Student: The target is a bacterial SWIB domain-containing protein: MAKENSAFMKPLKVSPELAAIVGAGPMPRSEVVKKLWMYIKGDEYENDAGKKGSDLRKGPTLQDSKNKRNINADEALKKVFDGKAVVNMFEMTKLVSKHLS

The starting binder is an antibody Fv: VH: EVQLQQSGAELVRPGASVKLSCTTSGFTNLLLYLHWVKQRPEQGLEWIGRLDLDNGKIKYDPKFQGKATITVDTSSNTAYLHLSSLTSEDTAVYYCDGRDIITGESYWGPGTSVTVSS VL: DIVMTQSPSSLTVTTGEKVTMTCKSSQSLYDSFKDLNYLTWYQQKPGQSPKLLIYWADERASGVPDRFTGSGSGTDFTLSISGVQAEDLAVYYCQNLYKLPLTFGAGTKLELK

Folding the sequences together gives this model.
């Protein structure tokens, strides 16, 4: 069955697994992605006003040091990443999309 | 699969207006932008503007302000490009192009040919 | 506005040759936050819509043969085709996706001898 969750401008429902990363929905796509980067970057996150640090996760960036396009999943992110320990950004967009409705 | 469908060819007179449509289906939930692009015969590509699919905000290349207006019908997942005060310079194919927010991957529609003829 | 300059404007080649074309931007397209260059390449065959070829300067889109290679960073970008085939005859465009307006280069036309 096709989903009815892709309508223009509707905030997206967030699965429990993804909510552990980005917070409970519903929320817009841009907010999901912003909070996803807040979680991934951790202490390295910097908002538009120059404030450093993430409110969503303390710790070093989950981006791989040799290839920042790869994300090294912690235990919470693995639940979003179908159990994968490392995903690149292309995989990430498809995996995260499964957790939005 | 993201699919974009565009309205059929238009043959119009100078001074008239035309409304072109781009309907999306098969969305990924992370498709954020819908862009409009102009291509005159035997010419390159020109970016007209974009629609933000989260909040409806629209940005234009300044050279198209006053010529082009982007609107949206959220109930049908359709965006529109309105072209006003048509001249021969507006004879072109007009494409819509959907973009993923994370990767920037692009999904092009087939284009709509607009011919302005007296 | 970021000006995108492609060269050469056209190339005439024999099948099997390696071709290289360039795209220069008037400002850097590098985003240090994500460590990505926001430069995209398209292939447009006669009578068809543009097709995404390379994004982030060096990542092949799904289904793109590995003979297509994108490279470069900042302001200087290159698209190479190793072993050109007849089906590669097209106009190739680069586009700035870093700052509005999202400008295109003028294109490089690839022709067969």

What does the site look like?

Tutor: Every structure and outcome here is a computational prediction, with no assay behind it. Numbering is sequential along each chain. Binder residues are labelled heavy or light, and all others are the target's.

The heavy framework and CDR-H2 gather around Phe8 and Met9 in a target loop, while heavy Asp54 bonds to Arg29 and Ser30. CDR-H1 and CDR-H3 cover a helical surface including Val33, Phe90, Thr93 and Val96. The light chain meets Trp37, Met89 and the basic pair Lys68 and Arg69.

Student: Is methionine in place of heavy Ile102 harmful or helpful?

Tutor: Neither, by prediction. In CDR-H3, the isoleucine rests against Val33, Met92 and Thr93. The longer, flexible methionine keeps those partners and reaches Leu36, without evident benefit. The starting design remains the running best.

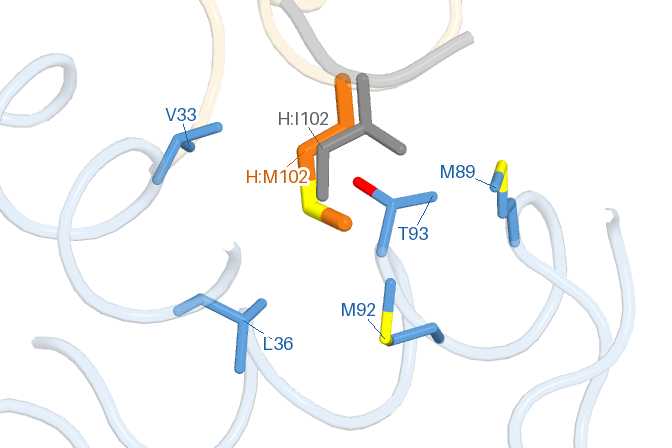
Methionine (orange) in place of heavy Ile102 (gray), with target Val33, Leu36, Met92 and Thr93 in blue. Throughout, dashed lines are the polar contacts of just the one model drawn; the text counts only contacts that most of the models share.

Student: If we put threonine in place of light Asp35 and tyrosine in place of light Leu36, do we lose affinity?

Tutor: No, predicted affinity is kept. The original CDR-L1 residues touch Lys68 and Arg69 respectively, whereas neither replacement stays in contact with the target. Those contacts may therefore contribute little. Without a gain, the pair is dropped.

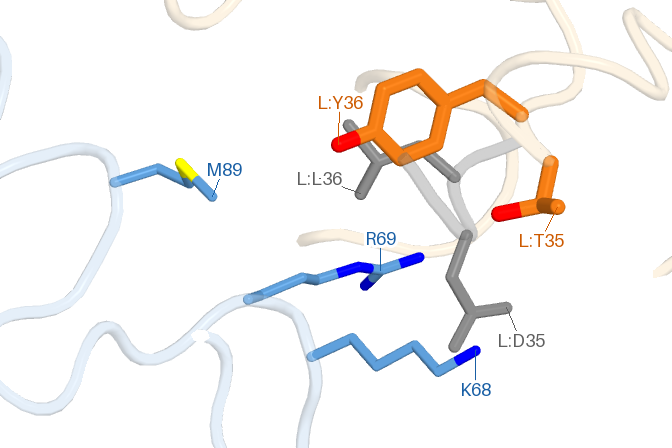
Threonine and tyrosine in place of light Asp35 and Leu36, with target Lys68, Arg69 and Met89.

Student: True or false: leucine in place of heavy Ile102, with glutamine in place of light Asp35, would favor binding.

Tutor: False; modelled binding is about the same. Leucine trades Val33 for Trp37, and glutamine still lies against Lys68. Nearby, heavy Thr103 moves from Phe90 to Met89, which light Leu36 also reaches. It looks like an even exchange, and neither substitution is kept.

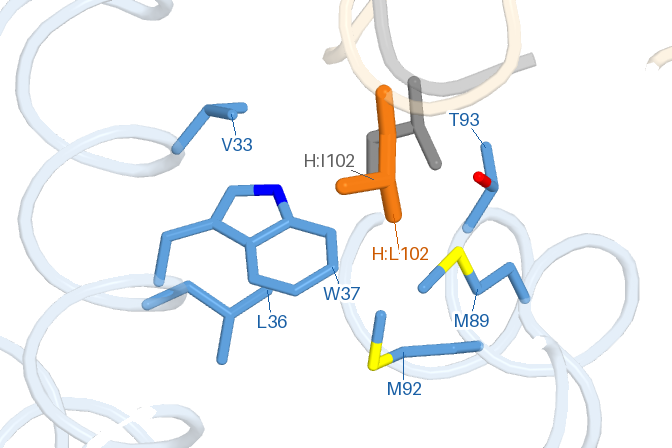
Leucine in place of heavy Ile102, with target Val33, Trp37, Met92 and Thr93.

Student: Does tryptophan in place of heavy Leu53, with valine in place of heavy Asn55, make a better or a worse binder?

Tutor: A worse binder, as computed. In CDR-H2, heavy Leu53 leans on Phe8 and shares a backbone hydrogen bond with Met9. Tryptophan touches Met9 but loses both interactions, while heavy position 55 only grazes the target before and after. The binder shifts, parting heavy Thr24 from Phe8 and heavy Leu30 from Thr93 and Leu100. The indole may be too bulky, though valine could share the blame.

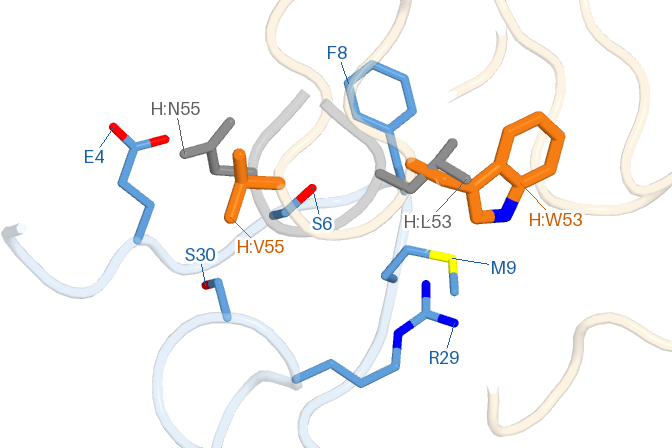
Tryptophan and valine in place of heavy Leu53 and Asn55, with target Ser6, Phe8, Met9 and Ser30.

Student: Is aspartate in place of heavy Leu53, with tyrosine in place of light Asp58, harmful or helpful?

Tutor: Very harmful, the predictions say. The old residues supply the Phe8 contact and a CDR-L2 salt bridge to Arg69. The variant cannot be placed reliably on the target, so its contacts are unknown. A charge beside a nonpolar ring and the removal of a charge pair are both plausible causes.

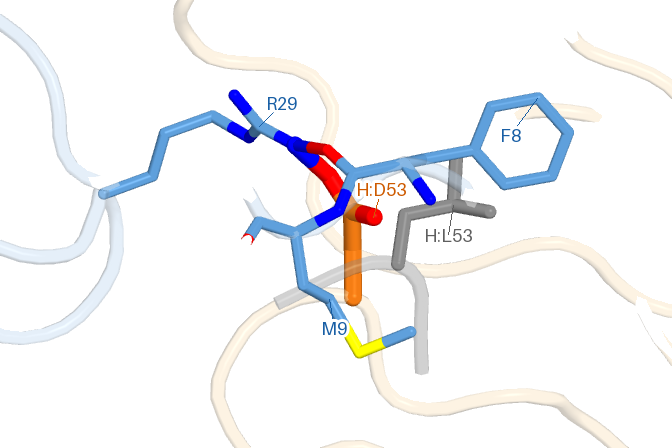
Aspartate in place of heavy Leu53, with target Phe8, Met9 and Arg29.

Student: With phenylalanine in place of heavy Leu31 and methionine in place of light Lys34, do we lose affinity?

Tutor: No, we gain predicted affinity, and this becomes the running best. Heavy position 31, in CDR-H1, goes from brushing Arg29 to hydrogen bonding with it through the binder's backbone. Light Met34 keeps the lysine's contact with Trp37 and adds Met89. An uncharged chain plausibly suits those hydrophobic neighbors, but this step cannot divide the credit.

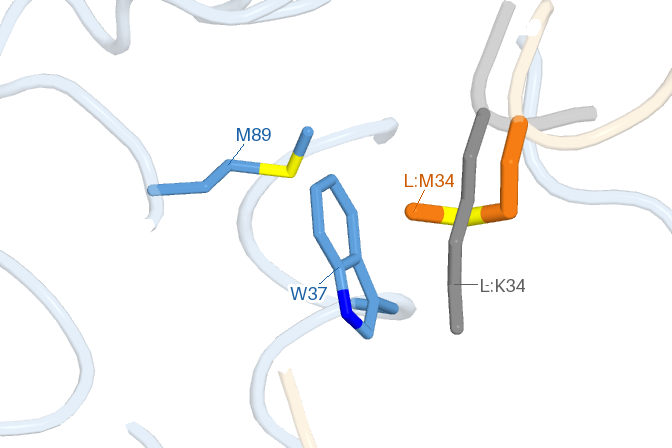
Methionine in place of light Lys34, with target Trp37 and Met89.

Student: True or false: relative to the new running best, methionine in place of heavy Ile102 and serine in place of heavy Gly104 would favor binding.

Tutor: False; expected binding hardly changes. Methionine adds Met92 to the isoleucine's Val33 and Thr93, and heavy Asn29 gains a hydrogen bond to Ser6. Heavy position 104, also in CDR-H3, has no lasting partner either way. The running best stands.

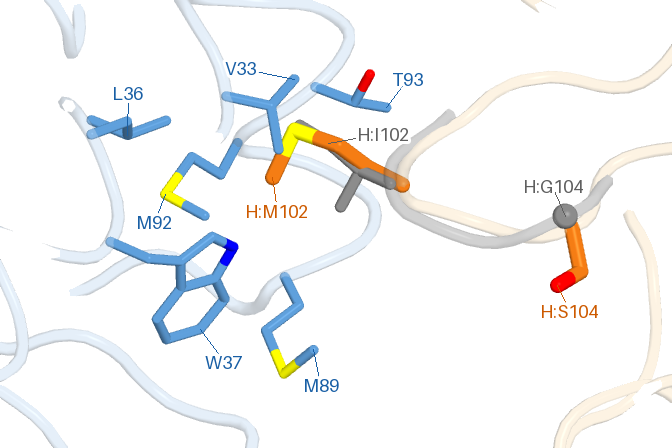
Methionine and serine in place of heavy Ile102 and Gly104, with target Val33, Met92 and Thr93.

Student: Is the binder better or worse with valine in place of heavy Ile101 and aspartate in place of light Glu59?

Tutor: Worse, in the predictions. Each side chain loses a carbon, yet valine in CDR-H3 still meets Val33, and aspartate in CDR-L2 lies against Arg69 with the salt bridge intact. Heavy Asn29 even gains a bond to the Ser97 backbone. The contacts do not explain the decline.

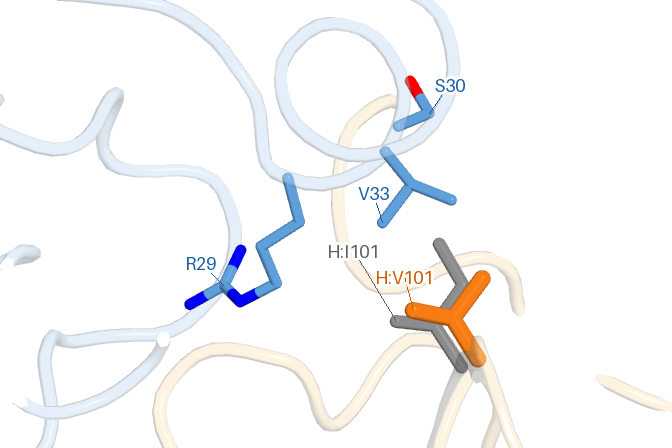
Valine in place of heavy Ile101, with target Arg29, Ser30 and Val33.

Student: Is serine in place of heavy Gly104, on its own, harmful or helpful?

Tutor: Neither, apparently; computed binding is comparable. In this design neither glycine nor serine settles against the target, and the substitution is not carried forward.

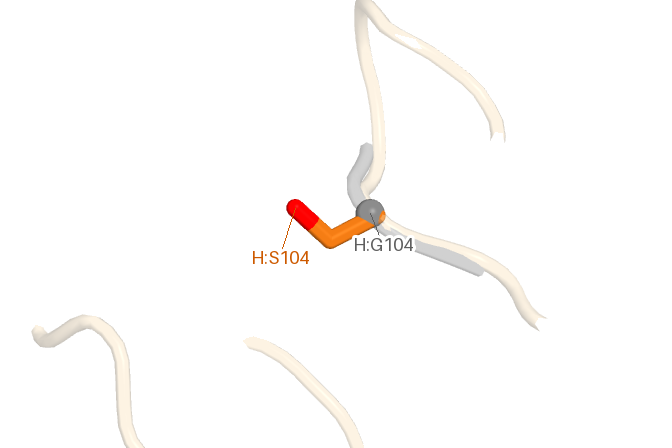
Serine in place of heavy Gly104, with no target residue near enough to draw.

Student: If we put glutamate in place of heavy Asp54, do we lose affinity?

Tutor: Yes, predicted affinity falls. This CDR-H2 aspartate nestles against Pro28 and Arg29, forms a salt bridge with Arg29, and hydrogen bonds to the backbones of Arg29 and Ser30 and to the Ser30 side chain. Glutamate retains Pro28 and Ser30 but loses Arg29. Heavy Thr24 also leaves Phe8, and light Met34 leaves Met89. Since the charge is unchanged, the extra length probably spoils the fit.

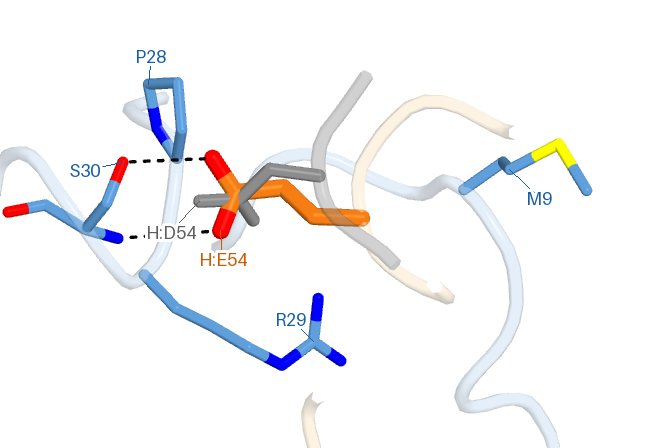
Glutamate in place of heavy Asp54, with target Pro28, Arg29 and Ser30.

Student: True or false: serine in place of heavy Leu30 would favor binding.

Tutor: False; it is predicted to disfavor binding. This CDR-H1 leucine sits among Thr93, Val96, Ser97 and Leu100. Serine merely skims Arg29, and neighboring heavy Asn29 loses its hold on Leu100. A small polar group seems unable to cover this largely nonpolar patch.

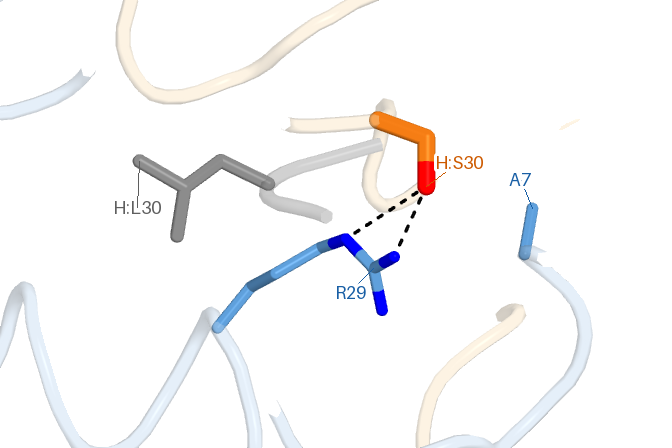
Serine in place of heavy Leu30, with the old binder overlaid on the new pose, near target Ala7 and Arg29.

Student: Does methionine in place of heavy Ile102, with leucine in place of heavy Thr103, give a better or a worse binder?

Tutor: A better binder, as modelled, and both join the running best. Methionine keeps Thr93 and exchanges Val33 for Trp37 and Met89, while light Phe33 also reaches Trp37. Leucine gives up the threonine's contacts with Phe90 and Thr93 and finds no stable replacement. Heavy Asp100 loses its bond to Thr93, and light Trp56 leaves Arg69.

CDR-H3 may be settling more favorably toward Trp37 and Met89. Methionine brings no gain in earlier steps, which hints that leucine or the combination matters, but leucine is not examined alone.

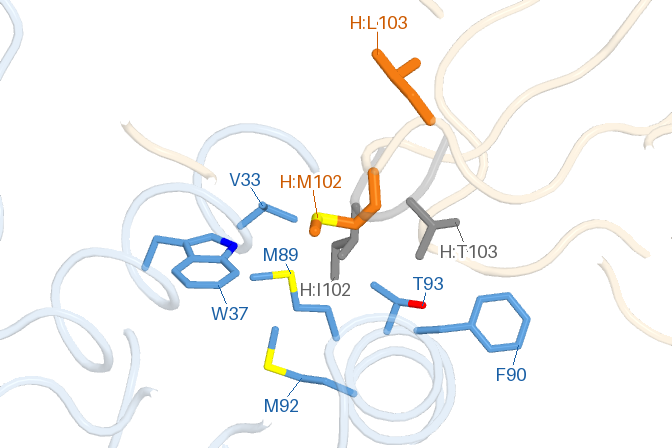
Methionine and leucine in place of heavy Ile102 and Thr103, with target Val33, Trp37, Met89, Phe90 and Thr93.

Student: Is glutamine in place of heavy Phe27, with glutamate in place of heavy Gly56, harmful or helpful?

Tutor: Harmful, by prediction. The CDR-H1 phenylalanine lies against Phe8, whereas glutamine only brushes Ser97. Glutamate in CDR-H2 meets Met9 more fully than glycine does, but heavy Asp54 loses Pro28 and heavy Asn29 loses its backbone bond to Ser97. Separating the aromatic rings may be the cost, though either substitution could be responsible.

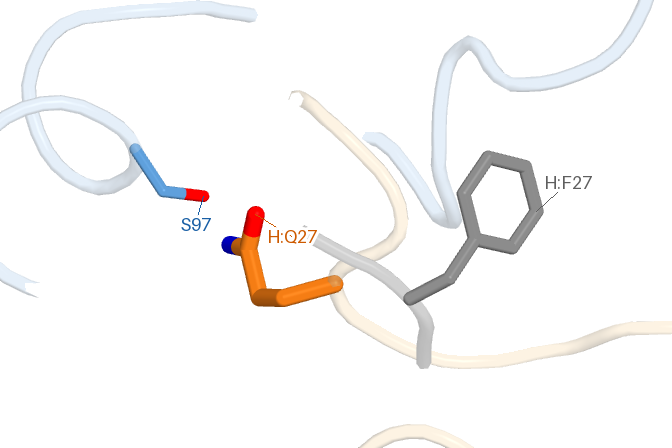
Glutamine in place of heavy Phe27, with the old binder overlaid on the new pose, near target Ser97.

Student: Do we lose affinity with threonine in place of heavy Phe31?

Tutor: No, computed affinity holds. In the running best, phenylalanine makes only glancing contact with Arg29, and threonine has no regular partner. Light Trp56 regains Arg69, while heavy Asn77 loses its bond to the Phe8 backbone. The ring seems dispensable here, but with nothing gained, it stays.

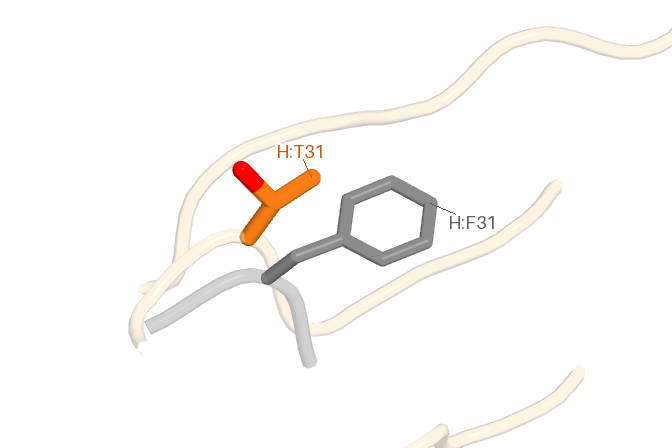
Threonine in place of heavy Phe31, with no target residue near enough to draw.

Student: True or false: phenylalanine in place of light Met34 would favor binding.

Tutor: False; predicted binding is much the same. Phenylalanine keeps Trp37 but loses Met89, which heavy Met102 also releases. Either hydrophobic side chain appears acceptable beside Trp37, and methionine remains.

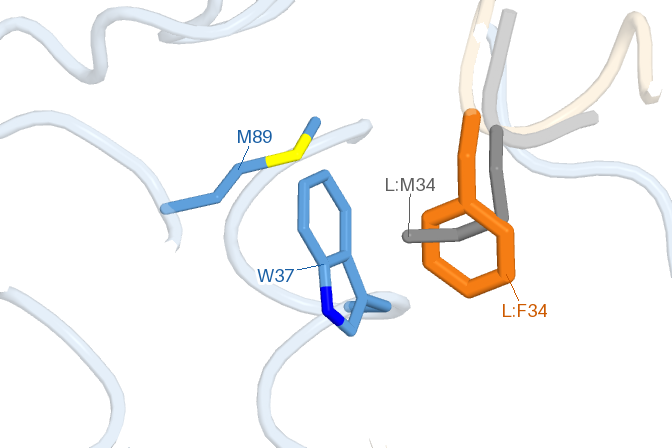
Phenylalanine in place of light Met34, with target Trp37 and Met89.

Student: Does threonine in place of heavy Asp54 turn this into a better or a worse binder?

Tutor: A far worse binder, as computed. The aspartate's salt bridge and hydrogen bonds at Arg29 and Ser30 vanish, leaving only faint contacts. The binder moves, and heavy Asn29 loses Leu100, heavy Leu30 loses Val96, and heavy Val72 loses Met9. Together with the glutamate result, this suggests that a short acidic side chain anchors the surrounding interface.

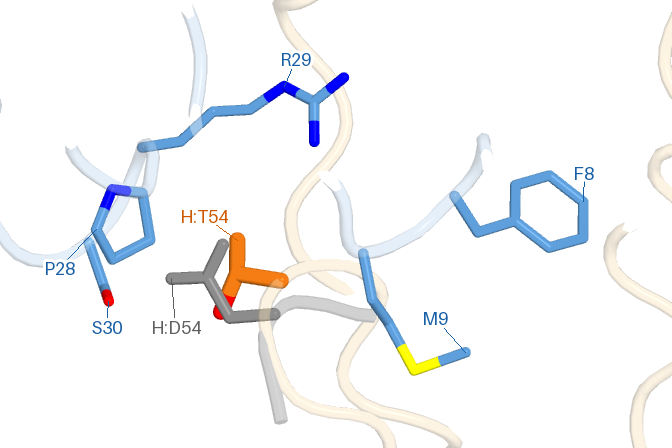
Threonine in place of heavy Asp54, with target Phe8, Met9, Pro28, Arg29 and Ser30.

Student: On the current running best, is serine in place of heavy Gly104 harmful or helpful?

Tutor: Helpful, the predictions indicate, and it is carried forward. Serine touches Phe90, where glycine has no consistent contact. Farther away, heavy Thr24 hydrogen bonds to Asn5, heavy Ser25 meets Lys3, and heavy Gly26 pairs backbones with Glu4. In exchange, heavy Glu105 leaves Phe90, light Trp56 leaves Met89, and heavy Asn77 loses its bond to the Phe8 backbone.

The same substitution is neutral without heavy Met102 and heavy Leu103, so those neighbors may position the loop where serine can be useful.

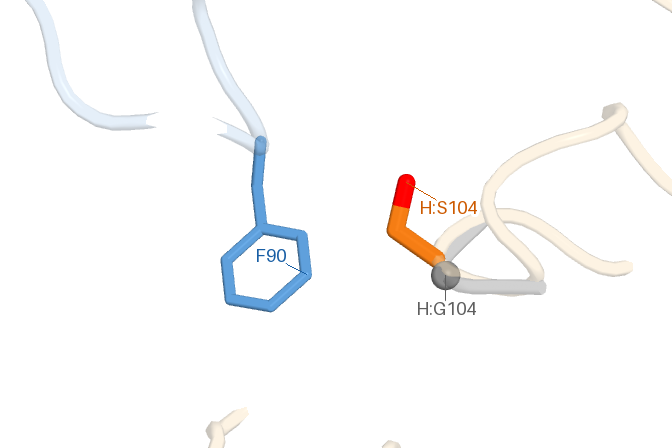
Serine in place of heavy Gly104, with target Phe90.

Student: If we put tyrosine in place of heavy Asn29 and phenylalanine in place of light Glu59, do we lose affinity?

Tutor: Yes, modelled affinity falls. In CDR-H1, tyrosine keeps the backbone bonds to Arg29 and Ser97 and reaches Ser101, but lacks the asparagine's bonds to Ser6 and the Leu100 backbone. Phenylalanine still touches Arg69 and Phe90 but cannot form the salt bridge. The newly gained contacts with Lys3, Glu4 and Asn5 also disappear. Added packing elsewhere seems not to repay the lost polar interactions, though the substitutions cannot be judged separately.

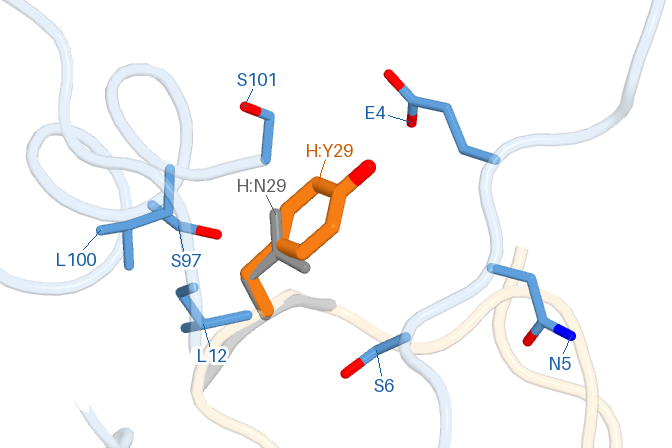
Tyrosine in place of heavy Asn29, with target Ser6, Leu12, Ser97, Leu100 and Ser101.

Student: Which design is best overall?

Tutor: The one carrying heavy Phe31, heavy Met102, heavy Leu103, heavy Ser104 and light Met34. It is predicted to bind far better than the start, with a confidently modelled interface: VH: EVQLQQSGAELVRPGASVKLSCTTSGFTNLFLYLHWVKQRPEQGLEWIGRLDLDNGKIKYDPKFQGKATITVDTSSNTAYLHLSSLTSEDTAVYYCDGRDIMLSESYWGPGTSVTVSS VL: DIVMTQSPSSLTVTTGEKVTMTCKSSQSLYDSFMDLNYLTWYQQKPGQSPKLLIYWADERASGVPDRFTGSGSGTDFTLSISGVQAEDLAVYYCQNLYKLPLTFGAGTKLELK

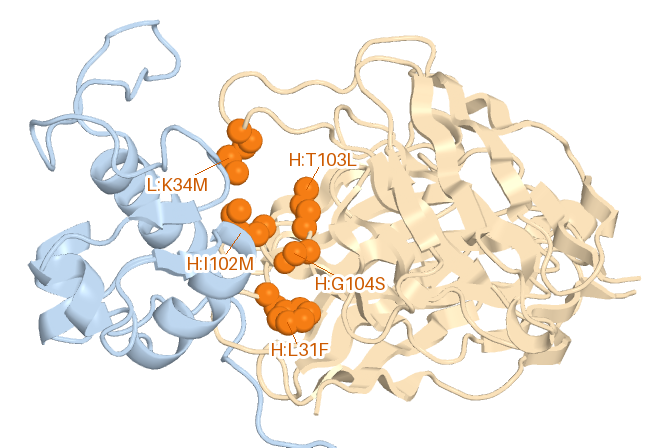
The whole final complex, with the target pale blue, the binder pale orange and the side chains that differ from the start as orange spheres.

Student: What does this target want from a binder?

Tutor: The predictions most clearly favor aspartate at heavy 54, bonded to Arg29 and Ser30, and a hydrophobic residue such as leucine at heavy 30, against Val96 and Leu100. Single substitutions support both.

Less directly, paired substitutions favor keeping nonpolar heavy Phe27 and heavy Leu53 by the loop carrying Phe8, the amide of heavy Asn29, heavy Ile101 against Val33, and acidic light Asp58 and light Glu59 facing Arg69.

Beside Trp37, light 34 accepts methionine or phenylalanine. Near Met89 and Phe90, the predictions favor methionine, leucine and serine at heavy 102 to 104, with serine helping only once the other two are present. Heavy 31, light 35 and light 36 appear tolerant.

The predictions argue against lengthening or neutralizing heavy Asp54 and against a small polar residue at heavy 30. More tentatively, they disfavor bulk or charge at heavy 53 and removing the acids around Arg69.